User: What is the serine in the Asp-Ser-Ile stretch of this bacterial carrier domain-containing protein? Here are the sequences.

Target: MQNAETANSELFKDVVQLIVEAVNLRGVDASTLTPETSLREGGLELDSIDILEIVVTIEHRYGVKIANAEDGKKHFRNLGSIAEFVRQHRVQP

Starting binder, a 93-residue minibinder: SEEEEEEIIEVLMRQLKKLFKRNGPESFEVWFEILFAIREEFKEAKKGGKKLTEEEEEKIVREIIRRLRRFKRRRRRRRRRRRRRRRRRRRRR

Structure prediction before any mutation:
Amino acid sequence: MQNAETANSELFKDVVQLIVEAVNLRGVDASTLTPETSLREGGLELDSIDILEIVVTIEHRYGVKIANAEDGKKHFRNLGSIAEFVRQHRVQP
Amino acid sequence: SEEEEEEIIEVLMRQLKKLFKRNGPESFEVWFEILFAIREEFKEAKKGGKKLTEEEEEKIVREIIRRLRRFKRRRRRRRRRRRRRRRRRRRRR
């Protein structure tokens, strides 16, 4: 049985790859992205339309839903917070 | 129906263009306002007797994203045109 950290690392990579594809981050090497990478200034510098597209893509791909604005702000701050939201809320097979 | 979907999209696009004029797409808070404005309109439509499946809701959301990106591109082109006109004026001196 693999430990939880290995499973979390694979989820993070999946989430990052999905985001890179969803907003077409050309020239970005996904391996340089970390859980601390911000979606906003100082990081990916995405605009509101990009963020909305990421949210919709994540909700559809993992079967999760953002319940309110406070949850949205909390979970969609950086790549790590997105992955953690997915881990906590996705429907397990 | 497609008529009901377009009606919802048009109502939402009027609201969302106002948000963009006030805040611009760089504001992180704007995506929350966009997402929940969309969800409120779905709730109102369902109360009004419209039958919206999850697939129809997703279709509407993605079309709204497409139209917002078009709106953003048109604003960028107008800004680029003003920059080009200023450079041409300097050359003509």
């Amino acid at each position: 049985m693999q430990n939880a950290e290995t499973a979390n690392s694979e989820l993070f990579k999946d989430v990052v790859q999905l985001i890179v594809e969803a907003v077409n981050l050309r020239g970005v090497d996904a391996s340089t992205l970390t859980p601390e990478t911000s979606l906003r200034e100082g990081g990916l510098e995405l605009d509101s339309i990009d963020i909305l597209e990421i949210v919709v893509t994540i909700e559809h791909r993992y079967g999760v839903k953002i319940a309110n604005a406070e949850d949205g702000k909390k979970h969609f701050r950086n790549l790590g917070s997105i992955a953690e939201f997915v881990r906590q809320h996705r429907v397990q097979p | 129906s497609e008529e009901e979907e377009e009606e919802i999209i048009e109502v939402l696009m009027r609201q969302l263009k106002k948000l963009f004029k006030r805040n611009g797409p760089e504001s992180f808070e704007v995506w929350f306002e966009i997402l929940f404005a969309i969800r409120e309109e779905f709730k109102e439509a369902k109360k009004g007797g419209k039958k919206l499946t999850e697939e129809e809701e997703e279709k509407i959301v993605r079309e709204i994203i497409r139209r917002l990106r078009r709106f953003k591109r048109r604003r960028r082109r107008r800004r680029r045109r003003r920059r080009r006109r200023r450079r041409r004026r300097r050359r003509r001196r």

Advisor: That is the target's Ser48, in the motif where carrier domains typically receive their phosphopantetheine arm. It begins a helix that mixes hydrophobic residues, such as Ile49, Leu52 and Val56, with acidic ones, such as Asp50, Glu53 and Glu59. All structures and shifts in binding discussed here are computed, not measured. Each mutant is compared with the template, meaning the best design so far.

User: What does F36M+L68Y do, in the binder's second and third helices?

Advisor: It scores far below the template. Phe36 rests against the target's Ala67 and Asn68, whereas methionine only grazes Ile66 and Ala67. Tyrosine loses Leu68's contact with target Ile49. The binder shifts, bringing its first helix against Glu53 and Val56 and giving up a backbone hydrogen bond to Ser48. Either change could be responsible.

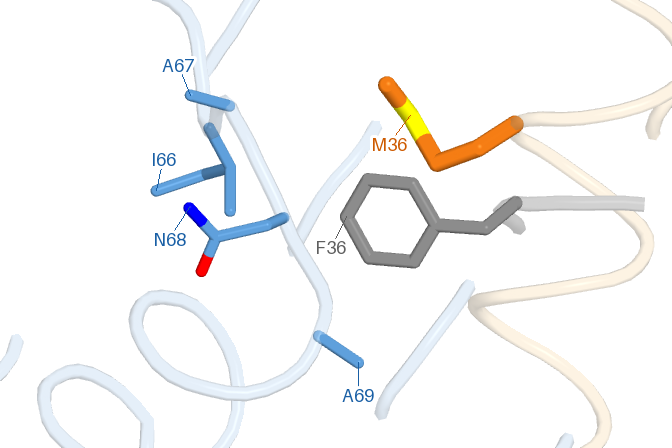
F36M beside target Ile66, Ala67 and Asn68, with the old side chain gray, the new one orange and target residues blue. These views use one predicted model apiece and draw its polar contacts as dashes; only those that persist from model to model count as bonds in the text.

User: And F32M+L68D, in the same helices?

Advisor: This mutant underperforms badly in silico. Phe32 lies across the target's Ala69, Gly72 and Lys73, while methionine reaches Val55, Ile66 and Ala69. Asp68 makes no lasting contact, and the pose moves again. A carboxylate is probably a poor partner for target Ile49, though the two changes cannot be separated.

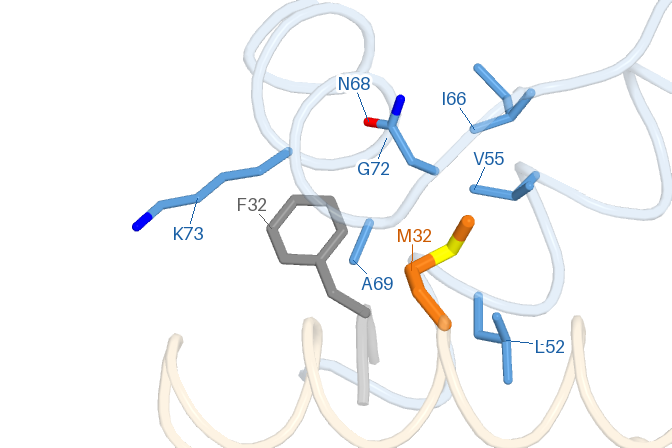
F32M with target Val55, Ile66, Ala69, Gly72 and Lys73.

User: How does I65T fare, in the third helix?

Advisor: It ranks lower. Ile65 sits against the target's Leu52 and Glu53, but threonine touches Ile49 instead, and binder Pro25 loses its backbone-to-backbone hydrogen bond with Ser48. The smaller, more polar side chain likely covers Leu52 poorly.

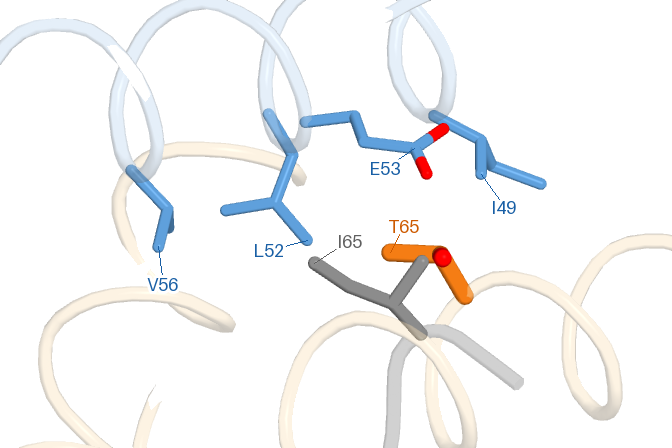
I65T with target Ile49, Leu52 and Glu53.

User: What about L35F, in the second helix?

Advisor: The prediction is about level with the template. Leucine contacts target Leu52, and phenylalanine contacts Val55 and Ile66. One hydrophobic contact seems to stand in for another, and Leu35 stays.

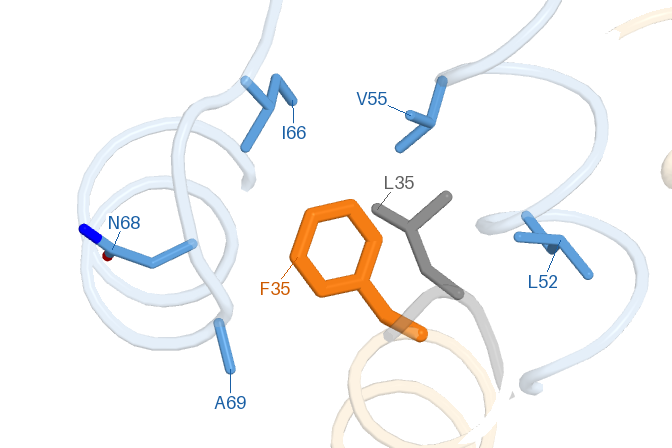
L35F with target Leu52, Val55 and Ile66.

User: What happens with P25L, in the loop before that helix?

Advisor: The two rank about equally. Proline touches target Asp47 and hydrogen-bonds to Ser48 through its backbone. Leucine drops the Asp47 contact but keeps one kind of backbone bond to Ser48, so the proline ring itself appears dispensable.

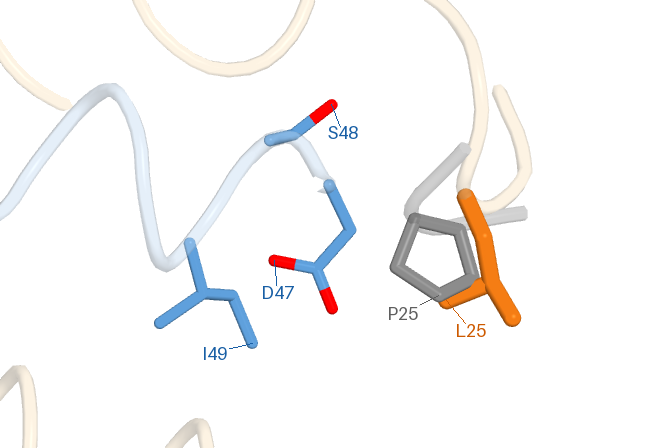
P25L with target Asp47 and Ser48.

User: And R39W, further along the second helix?

Advisor: The modelled interface deteriorates sharply. Arg39 forms a salt bridge with target Glu59 and a hydrogen bond to the backbone of Ile66. With tryptophan, the binder cannot be placed reliably, so its new contacts are unknown. Losing a long, positive side chain that serves both partners is a plausible cause.

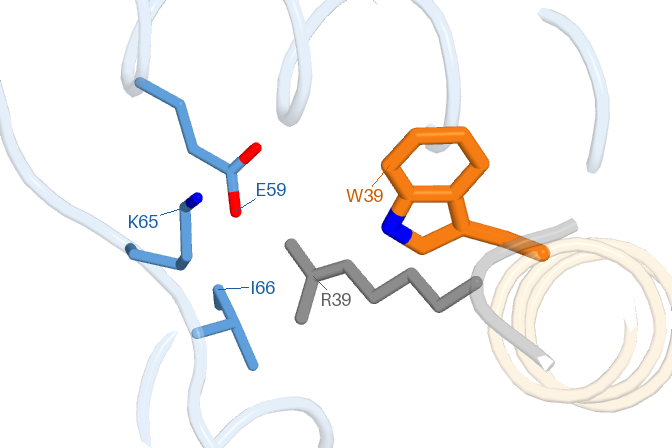
R39W, overlaid on the earlier design's pose, with target Glu59, Lys65 and Ile66.

User: How about F28S+K72R, in the second and third helices?

Advisor: This pair outperforms the template in silico and replaces it. Phe28 touches the target's Arg40 and Ile51, and serine keeps only Arg40. Lys72 already lies against Ile49 and pairs with Asp47; arginine does both and adds a salt bridge to Asp50. Its broad guanidinium group may suit the neighbouring acids, but neither change is tested alone.

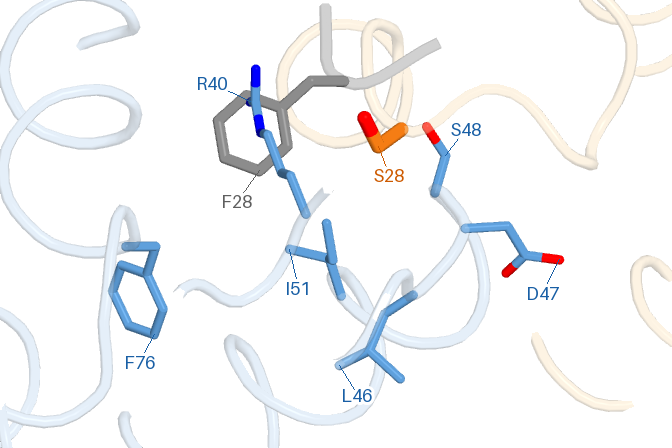
F28S with target Arg40 and Ile51.

User: What does E29D do, early in the second helix?

Advisor: It leaves the ranking essentially unchanged. In the new template, Glu29 hydrogen-bonds to target Ser48 through its backbone, while aspartate only brushes that serine. This particular bond seems to count for little.

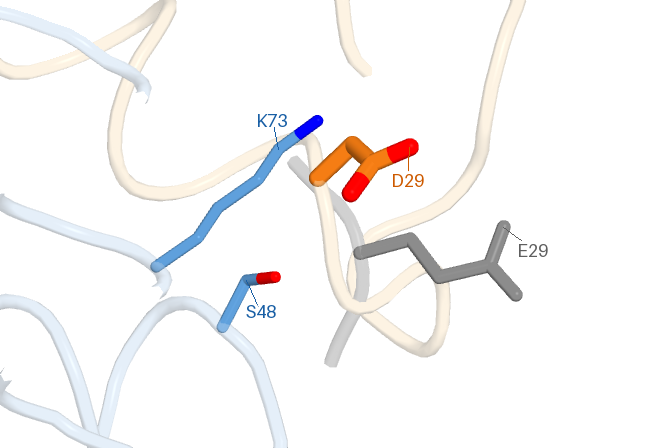
E29D with target Ser48 and Lys73.

User: And F20L+L68F, in the first and third helices?

Advisor: Together they are expected to reduce affinity greatly. Phe20 and Leu68 both lie against target Ile49. Leu20 no longer holds a contact, Phe68 hardly reaches Ile49, and binder Arg72 loses its bridge to Asp50. Both replacements are hydrophobic, so shape probably matters around Ile49. Tyrosine, aspartate and phenylalanine at position 68 all accompany large drops, though always alongside another change.

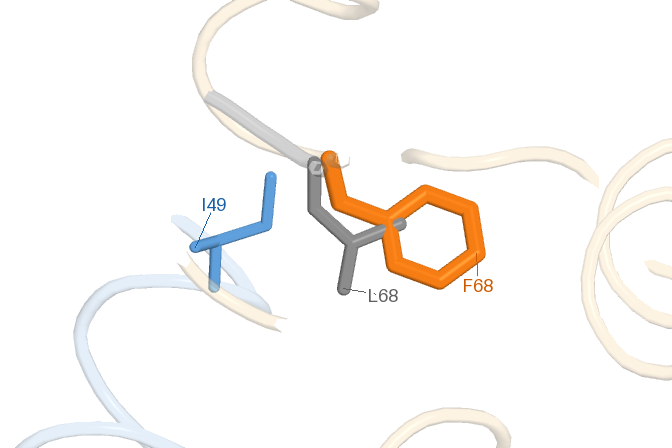
L68F with target Ile49.

User: What about R62I, in the third helix?

Advisor: It scores much like the template. Neither arginine nor isoleucine makes sustained contact with the target, which probably explains the indifference.

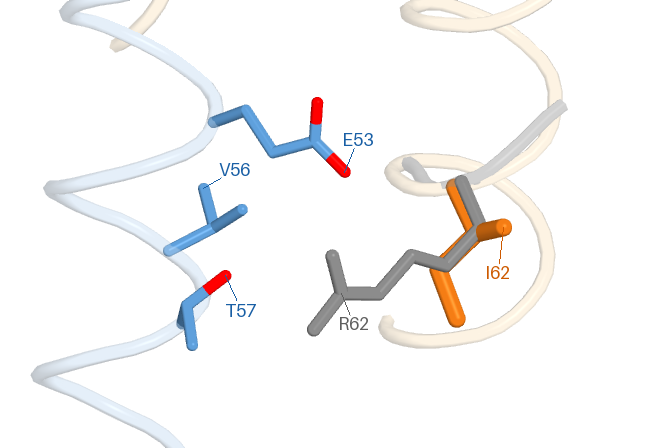
R62I with target Glu53, Val56 and Thr57.

User: And E58F, a turn earlier?

Advisor: The modelled interface improves, and this becomes the template. Glu58 touches only target His60, whereas phenylalanine reaches both His60 and Val56. An aromatic ring can lie against the histidine while covering the nonpolar valine, which likely suits this end of the helix better than a charge.

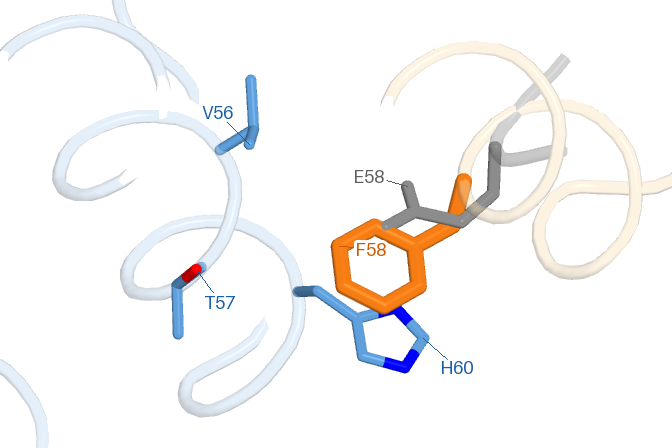
E58F with target Val56 and His60.

User: How does I34K do, in the second helix?

Advisor: It underperforms in silico. Isoleucine sits against target Leu52, while lysine turns to hydrogen-bond with Ser48. Nearby contacts rearrange: binder Glu26 gains a bond to Ser48, but Ser27 and Val30 lose their backbone bonds to it. The new polar contacts apparently fail to repay those losses and the missing cover on Leu52.

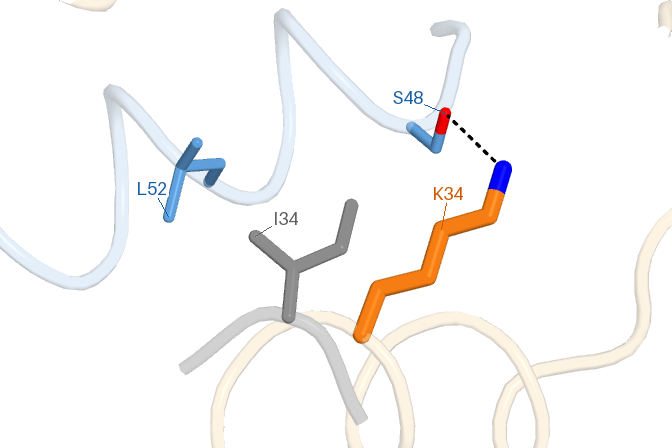
I34K with target Ser48 and Leu52.

User: What about W31F, in the same helix?

Advisor: That scores below the template. Trp31 spans the target's Ser48, Ile51, Leu52, Val55 and Gly72, and its backbone hydrogen-bonds to Ser48. Phenylalanine retains only the Ser48 and Ile51 contacts, without the bond, although binder Phe32 picks up Gly72. The lost contacts or the lost bond could account for the drop.

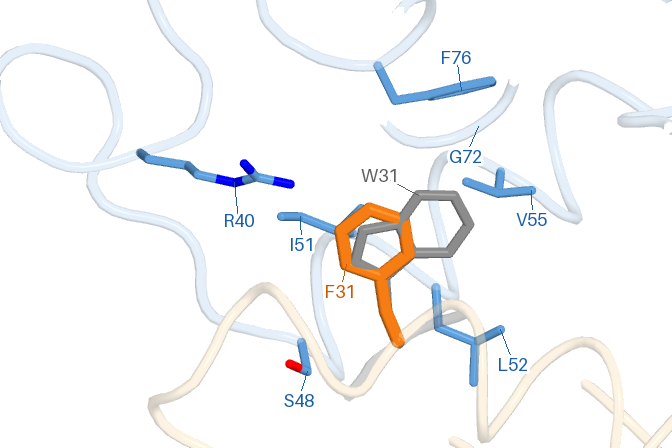
W31F with target Ser48, Ile51, Leu52, Val55 and Gly72.

User: And E26D+K43A, in the loop and the second helix?

Advisor: There is no appreciable difference in rank. Glu26 skims target Asp47, and aspartate puts its negative charge close to that acid, while binder Ser28 gains a contact there. Position 43 stays clear of the target as lysine or alanine. Any repulsion appears small or offset.

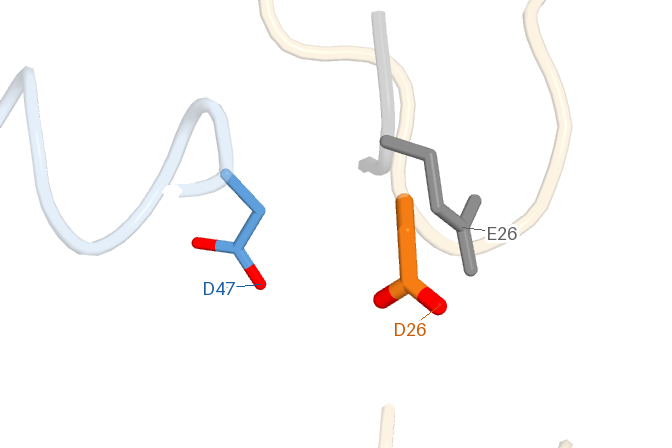
E26D with target Asp47.

User: What does W31A+R69K do, in the second and third helices?

Advisor: It is expected to enhance affinity, and both changes carry forward. Alanine gives up tryptophan's reach to target Leu52, Val55 and Gly72, but keeps Ser48, Ile51 and the backbone bond. Binder Phe32 gains Val55 and Gly72, and Ser28 gains a backbone bond to Ser48, though Phe58 loses Val56. Lys69 keeps arginine's Ile49 contact and Glu53 salt bridge, but not its bridge to Asp50.

Bulk at position 31 is therefore not essential in this mutant. Alanine may let the helix settle against Ser48 in a way that phenylalanine does not, but Lys69 could also contribute.

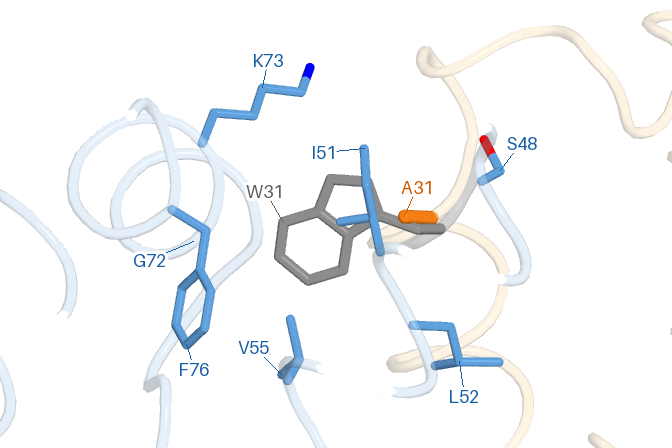
W31A with target Ser48, Ile51, Leu52, Val55 and Gly72.

User: And S27A, at the start of the second helix?

Advisor: It ranks higher and becomes the template. Ser27 hydrogen-bonds through its backbone to target Ser48, whereas alanine rests against Asp47. Binder Val30 gains contact with Ser48 and Ala31 with Leu52, while Ser28 leaves Arg40, and both Ser28 and Glu29 lose backbone bonds to Ser48. A snugger nonpolar fit may outweigh those bonds, but the contacts alone do not settle it.

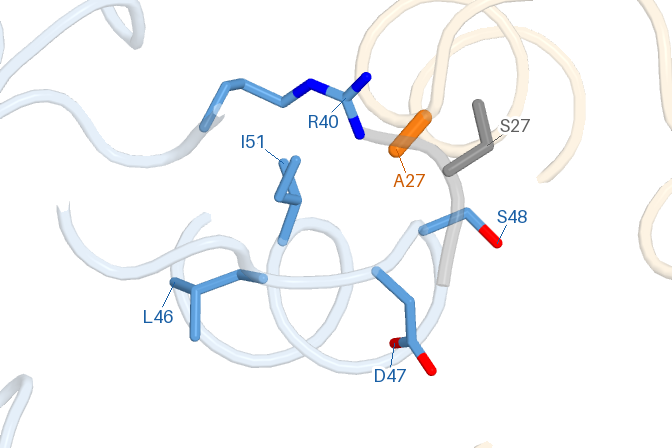
S27A, with the old binder overlaid on the new pose, beside target Arg40, Asp47 and Ser48.

User: Which design comes out best overall?

Advisor: The one carrying S27A+F28S+W31A+E58F+R69K+K72R. It ranks far higher than the starting binder, and its interface is predicted with confidence.

Final binder: SEEEEEEIIEVLMRQLKKLFKRNGPEASEVAFEILFAIREEFKEAKKGGKKLTEEEEFKIVREIIRRLKRFRRRRRRRRRRRRRRRRRRRRRR

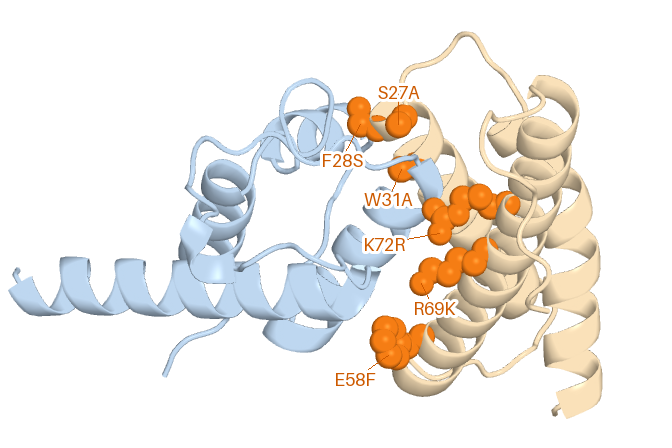
The final complex, with the target pale blue, the binder pale orange and side chains that differ from the start as orange spheres.

User: So what does this target want from a binder?

Advisor: The predictions favor hydrophobic cover along the target helix that begins at Ser48. Binder Phe20 and Leu68 meet Ile49; Ile34, Leu35 and Ile65 meet Leu52; and Val61 and Phe58 meet Val56, with the ring also against His60. Binder Phe32 and Phe36 cover the neighbouring stretch from Ile66 to Phe76.

They also favor positive side chains facing the target's acids: Arg39 for Glu59, Lys69 for Glu53, and Arg72 for Asp47 and Asp50. Near Asp47 and Ser48, the best design has small residues at binder positions 27, 28 and 31, although only Ala27 is tested alone.

The changes to avoid are polar or charged residues at binder positions 34 and 65, tryptophan at 39 and phenylalanine at 31. Replacing Phe20, Phe32, Phe36 or Leu68 looks risky too, on evidence from paired changes only.